# An antibody Fv against the arginine-rich face of SdhE

A lone tryptophan, flanked by arginines, marks this site on SdhE, an FAD assembly factor from Pseudomonadota. Its helix runs into a short loop, and a second stretch of mixed charge lies alongside. All structures and binding outcomes here are predictions, with no measurements behind them.

Target: MTEIQFKRARWRSRRGMRELDVLLNRFIDTHYKDLSAVTRNAFDALLKESDIDLYAWLTGRTAPSNAEFRLLVALIRGCSN

Starting Fv: VH: QVQLTESGPGLVAPSQSLSITCTVSGFPLADFFIHWVRQPPGKGLEWLVVIDYDGEQYYNSALKSRLSISKDNSKSQVFLKMNSLQTDDTAMYYCARGLIMSYWGQGTTLTVSS VL: DIELTQSPATLSVTPGDSVSLSCRASQSVGEDLHWYQQKSHESPRLLIKYQDVKESGIPSRFSGSGSGTDFTLSINSVETEDFGMYFCQQSATDVYTFGGGTKLEIK

Numbering is sequential along each chain, with no antibody scheme. Binder residues carry VH or VL, and unlabelled residues belong to the target. Each mutant is built on the baseline, the best design so far, and compared with it.

## The loop and its flanking helices

VH Leu99Val is predicted to reduce affinity. The CDR-H3 leucine rests against Arg14 and Arg15, and the valine mutant cannot be placed reliably. A shorter side chain may give too little support in this setting.

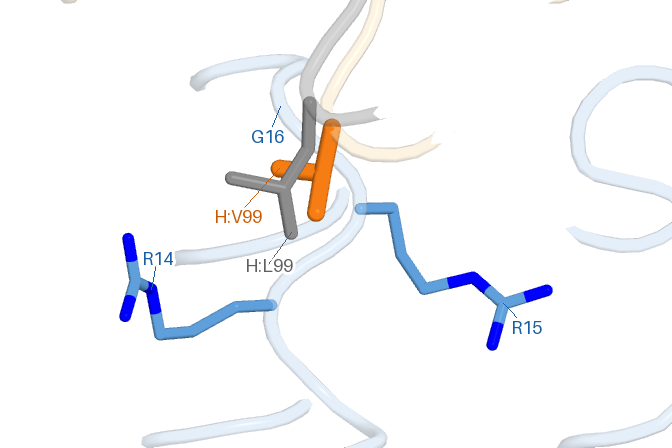
VH Leu99Val beside Arg14, Arg15 and Gly16, with the old side chain gray, the new one orange and target residues blue. Throughout, dashed lines are the polar contacts of just the one model drawn; the text follows the consensus of the predictions, so the two can differ.

With VH Tyr53His + VL Ser91Asn, the computed outcome is a decline. VH Tyr53, in CDR-H2, lies across Gly16, Met17, Arg18 and Asp21, making a backbone hydrogen bond with Arg18 and a hydrogen bond to Asp21. VL Ser91 only grazes Trp11. The mutant's placement is uncertain, though I suspect histidine's shorter reach.

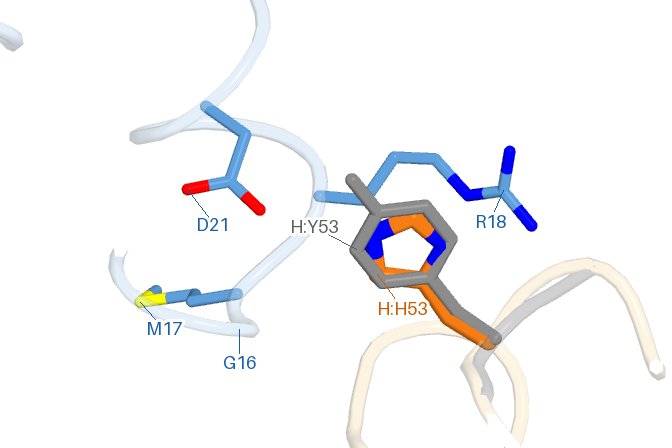
VH Tyr53His, laid onto the baseline pose, with Gly16, Met17, Arg18 and Asp21.

VH Tyr53Lys weakens modelled binding, again without a dependable structure. Lysine could in principle pair with Asp21, but it gives up the flat ring and brings positive charge near Arg18.

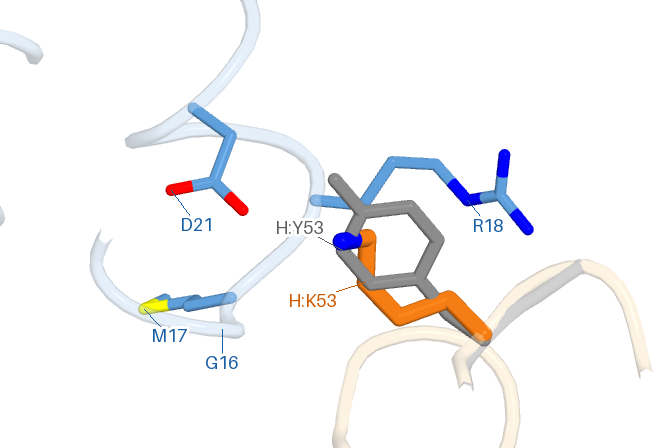
VH Tyr53Lys, laid onto the baseline pose, with Gly16, Met17, Arg18 and Asp21.

The VL Glu31Tyr + VL Tyr50Asn mutant looks like a worse binder in the prediction. The CDR-L1 glutamate forms salt bridges with Arg8 and Arg12, and the CDR-L2 tyrosine leans on Arg12. No clear arrangement emerges, perhaps because Arg12 loses both a countercharge and an aromatic neighbour.

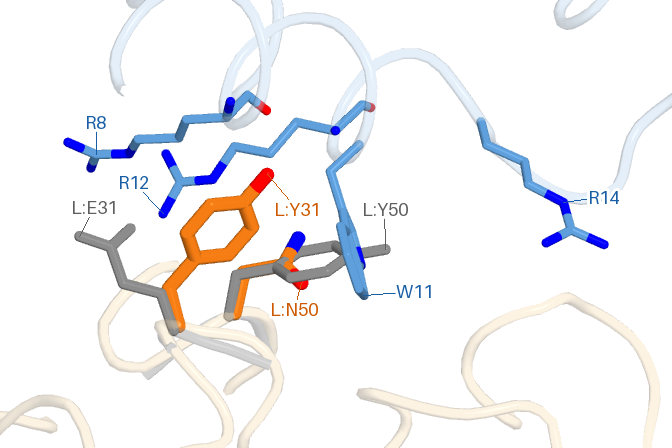
VL Glu31Tyr + VL Tyr50Asn, laid onto the baseline pose, with Arg8, Trp11, Arg12 and Arg14.

VH Phe33Tyr + VH Tyr53Asp pushes predicted binding downward. Both original rings cover Gly16, whose lack of a side chain lets them approach the backbone. The new contacts are unresolved, but aspartate would offer little surface and could repel Asp21.

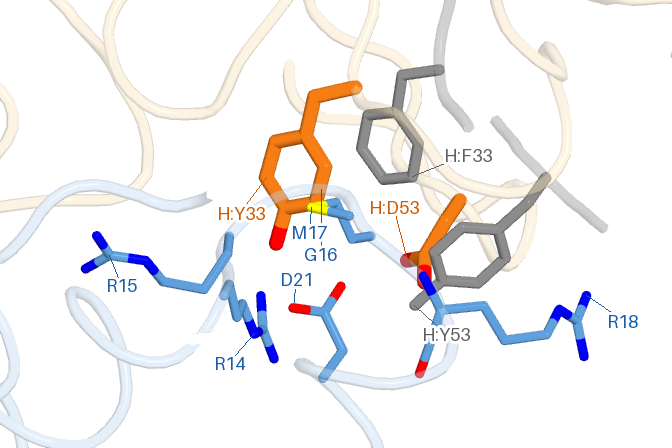
VH Phe33Tyr + VH Tyr53Asp with the stretch from Arg14 to Arg18 and with Asp21.

VH Asp31Tyr + VH Tyr103Ser is expected to reduce affinity sharply. The CDR-H1 aspartate holds Arg18 through a salt bridge, packing and a main-chain hydrogen bond, while VH Tyr103 brushes Ile52. The mutant has no trustworthy placement. Losing the acid is the likelier cause, although the pair is not separated.

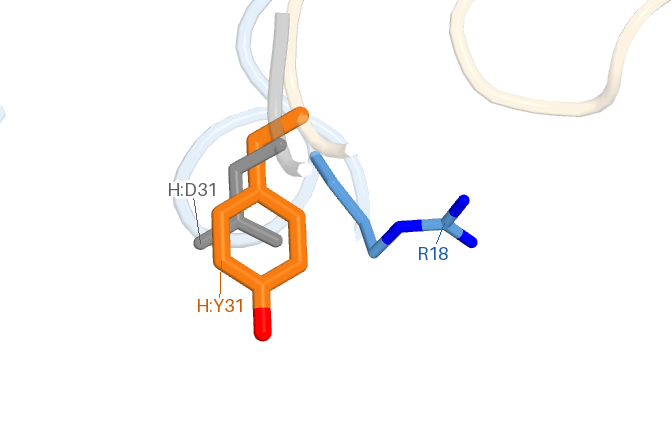
VH Asp31Tyr next to Arg18.

## The main chain at Arg15 and Gly16, and the edges of the site

For VH Gly98Ala + VL Gly30Asp, the predicted outcome is an improvement, and the pair enters the baseline. Neither glycine makes a steady contact. The alanine now lightly touches Arg15 and Gly16, and the aspartate forms a salt bridge with Arg8, against which VL Glu31 stops packing.

Main-chain hydrogen bonds also appear from VH Phe33 to Gly16 and from VH Leu99 to Arg15. Alanine may stiffen CDR-H3 while the acid complements the basic helix, so either could contribute.

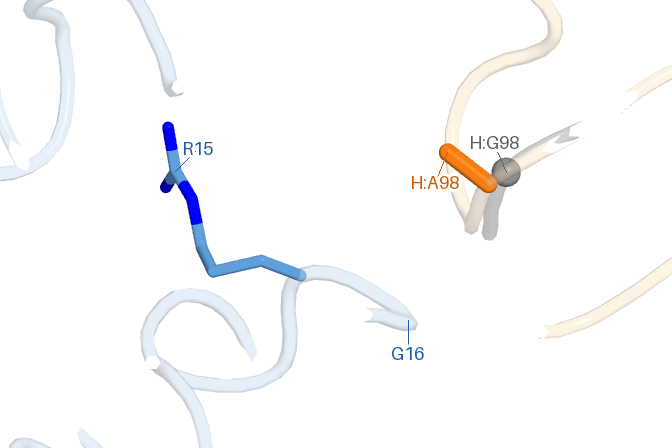
VH Gly98Ala beside Arg15 and Gly16.

VH Phe32Pro + VL Asp52Thr weakens computed binding. The phenylalanine's packing on Met17 disappears, as does the aspartate's faint contact with Lys48. The Fv shifts, picking up contacts at Arg14 and Trp11 but losing the backbone bonds from VH Ala30 and VH Asp31 to Arg18. Proline may distort CDR-H1.

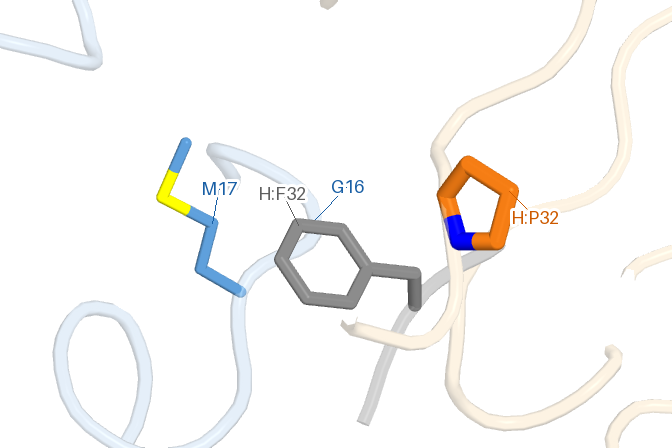
VH Phe32Pro beside Gly16 and Met17.

The VH Asp54Ser mutant looks like a poorer binder in the model. Its salt bridge to Arg18 is gone, and serine finds no steady partner. The VL contacts rearrange, with gains at Lys48 and mixed changes at Trp11, but apparently cannot make up for the missing charge.

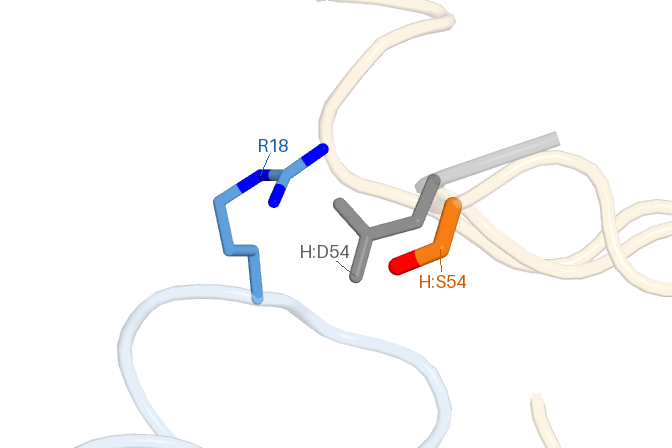
VH Asp54Ser next to Arg18.

VH Phe33Met + VL Ala92Val moves predicted binding down. Methionine keeps both the packing and the main-chain bond at Gly16, and valine skims Trp11 just as alanine does. The contacts do not explain the decline.

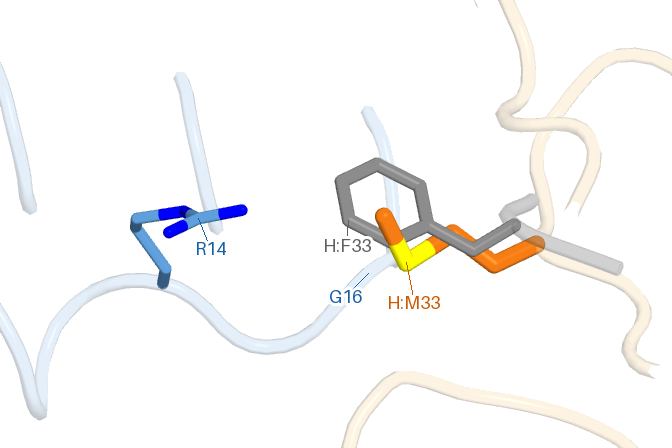
VH Phe33Met beside Arg14 and Gly16.

VL Asp32Tyr is predicted to lower affinity. The aspartate hydrogen-bonds to Trp11 and forms a salt bridge with Arg12, whereas tyrosine simply lies against both. This spot seems to value charge over added surface.

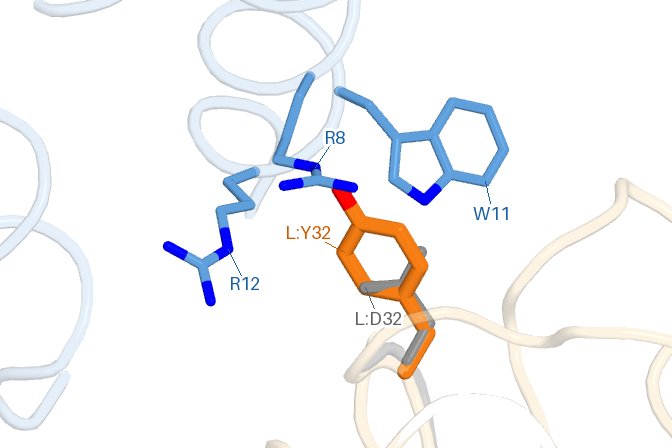
VL Asp32Tyr with Arg8, Trp11 and Arg12.

With VH Tyr53Leu + VL Asp30Asn, the modelled outcome is a steep decline, and the binding geometry is uncertain. Leucine lacks the ring and the hydroxyl that suit Gly16 through Asp21, and neutral asparagine cannot keep the salt bridge to Arg8. Both losses may matter.

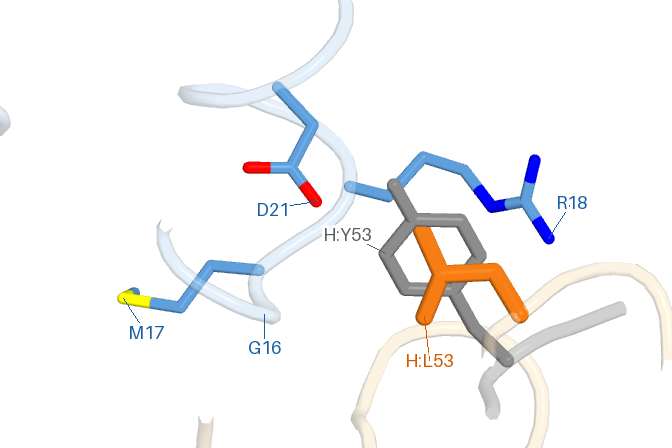
VH Tyr53Leu with Gly16, Met17, Arg18 and Asp21.

## Around Arg14 and Arg15

VL Lys49Arg + VL Asp94Asn greatly strengthens predicted binding, and both substitutions are carried forward. The framework lysine sits near the like charge of Arg15, while its replacement settles against Glu49 and Ser50. In CDR-L3, asparagine trades a salt bridge with Arg14 for a hydrogen bond.

Elsewhere, VH Leu99 reaches Gly16, VL Asp30 pairs with Arg12 and VL Glu31 with Lys48, although VL Asp32 loses its bond to Trp11. Relief of repulsion is a plausible explanation, but neither substitution is tested alone.

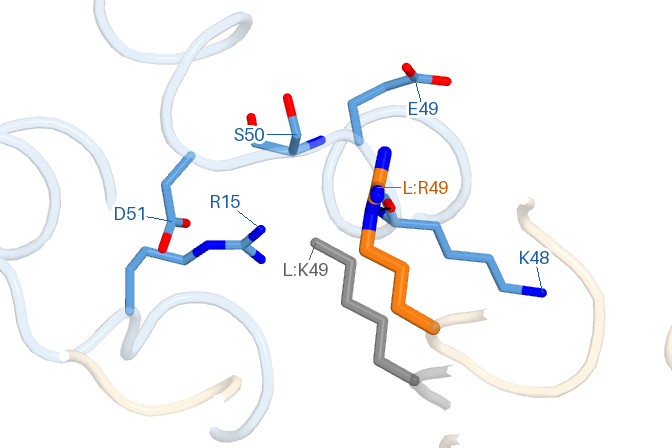
VL Lys49Arg with Arg15, Lys48, Glu49, Ser50 and Asp51.

The VH Asp52Arg mutant looks worse than this baseline in the prediction. The CDR-H2 aspartate has no steady contact, but arginine puts positive charge close to Arg14. Repulsion may be why VH Asp54 loses Arg18 and VH Leu99 leaves Gly16.

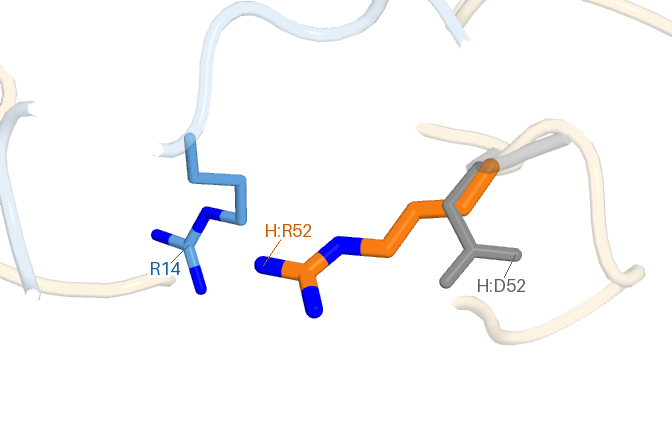
VH Asp52Arg near Arg14.

VH Asp52Arg + VL Ser91Asp also pushes computed binding downward. The like-charge approach to Arg14 recurs, and the backbone hydrogen bond from VL Ser91 to Trp11 gives way to a glancing contact. VH Tyr53 loses its bond to Arg18, VL Asn94 its bond to Arg14, and VH Leu99 its packing on Gly16. The arginine is unfavourable alone, so the aspartate's own effect is unclear.

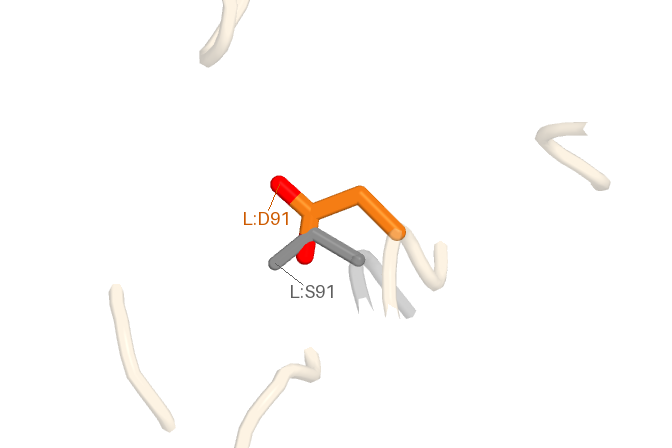
VL Ser91Asp, with no target residue close enough to be drawn.

## The CDR3 loops

VH Leu99Val, made on the current baseline, is predicted to enhance affinity and is kept. Valine gives up leucine's packing on Arg14 and Gly16 but retains the packing and main-chain bond at Arg15. VH Phe33 now rests on Arg14, VL Tyr96 hydrogen-bonds to it, and VL Tyr50 bonds to Arg15, while VL Glu31 loses its salt bridge with Arg12.

The same substitution scores below the starting design when made there. My reading is that once the loop is otherwise secured, a smaller side chain can let its neighbours close in.

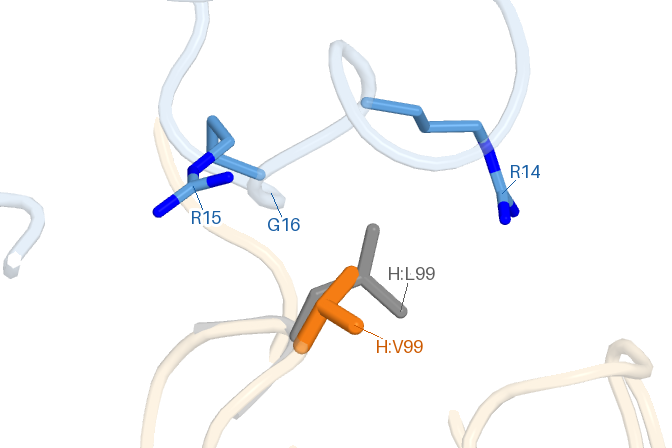
VH Leu99Val beside Arg14, Arg15 and Gly16.

For VH Ala98Thr + VH Ile100Met, the computed outcome is essentially no change, so the baseline stands. Threonine sits more firmly on Gly16, and methionine grazes Arg15 and Asp51 where isoleucine has no steady contact. VL Tyr50 loses its bond to Arg15, perhaps offsetting those small gains.

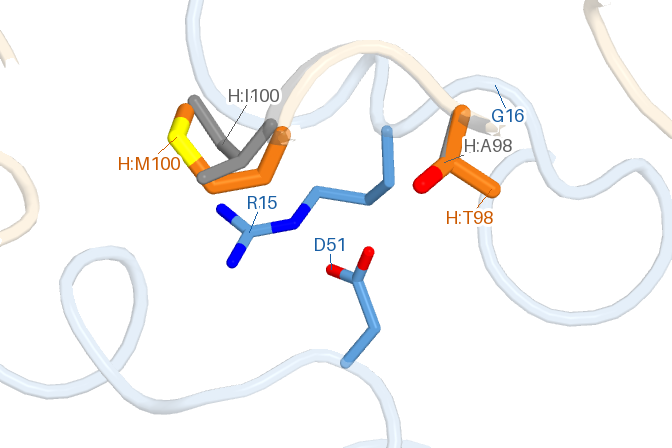
VH Ala98Thr + VH Ile100Met with Arg15, Gly16 and Asp51.

VL Ser91Thr leaves predicted binding about as it is and is not adopted. Both residues make the backbone hydrogen bond to Trp11, which the extra methyl apparently neither helps nor disturbs.

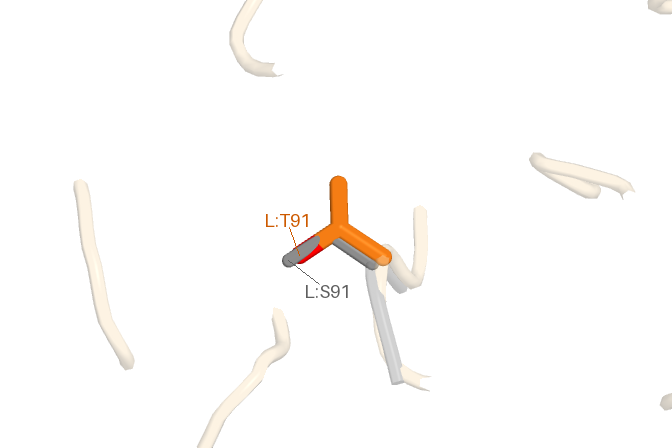
VL Ser91Thr, with no target residue near enough to be shown.

## The whole interface

The best design carries VH Gly98Ala + VH Leu99Val + VL Gly30Asp + VL Lys49Arg + VL Asp94Asn. It is predicted to bind far better than the start, and its interface is modelled with confidence.

Final Fv: VH: QVQLTESGPGLVAPSQSLSITCTVSGFPLADFFIHWVRQPPGKGLEWLVVIDYDGEQYYNSALKSRLSISKDNSKSQVFLKMNSLQTDDTAMYYCARAVIMSYWGQGTTLTVSS VL: DIELTQSPATLSVTPGDSVSLSCRASQSVDEDLHWYQQKSHESPRLLIRYQDVKESGIPSRFSGSGSGTDFTLSINSVETEDFGMYFCQQSATNVYTFGGGTKLEIK

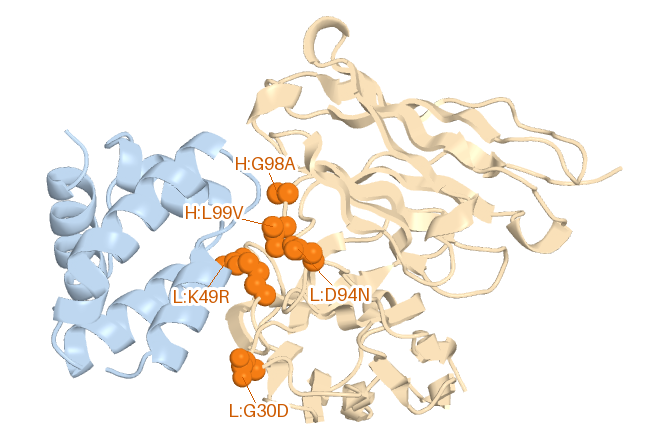
The final complex, with SdhE pale blue, the Fv pale orange and side chains that differ from the start as orange spheres.

The predictions favor acids facing the helical arginines: VH Asp31 and VH Asp54 at Arg18, VL Asp30 at Arg8, and VL Asp32 at Arg12. They favor aromatics over Gly16 and Met17, namely VH Phe32, VH Phe33 and especially VH Tyr53, which also bonds to Asp21. Several of these preferences rest on paired substitutions.

The loop is best met by main-chain hydrogen bonds and compact side chains at VH 98 and 99, with valine preferred only in the later setting. Neutral partners, VL Asn94 and VL Tyr96, serve Arg14. VL Arg49 fits against Glu49 and Ser50 and bonds to the Lys48 backbone, while VL 91 accepts serine or threonine.

The models argue against placing positive charge near Arg14, removing the acids at Arg18, replacing VH Tyr53, or exchanging the salt bridge at VL 32 for bulk.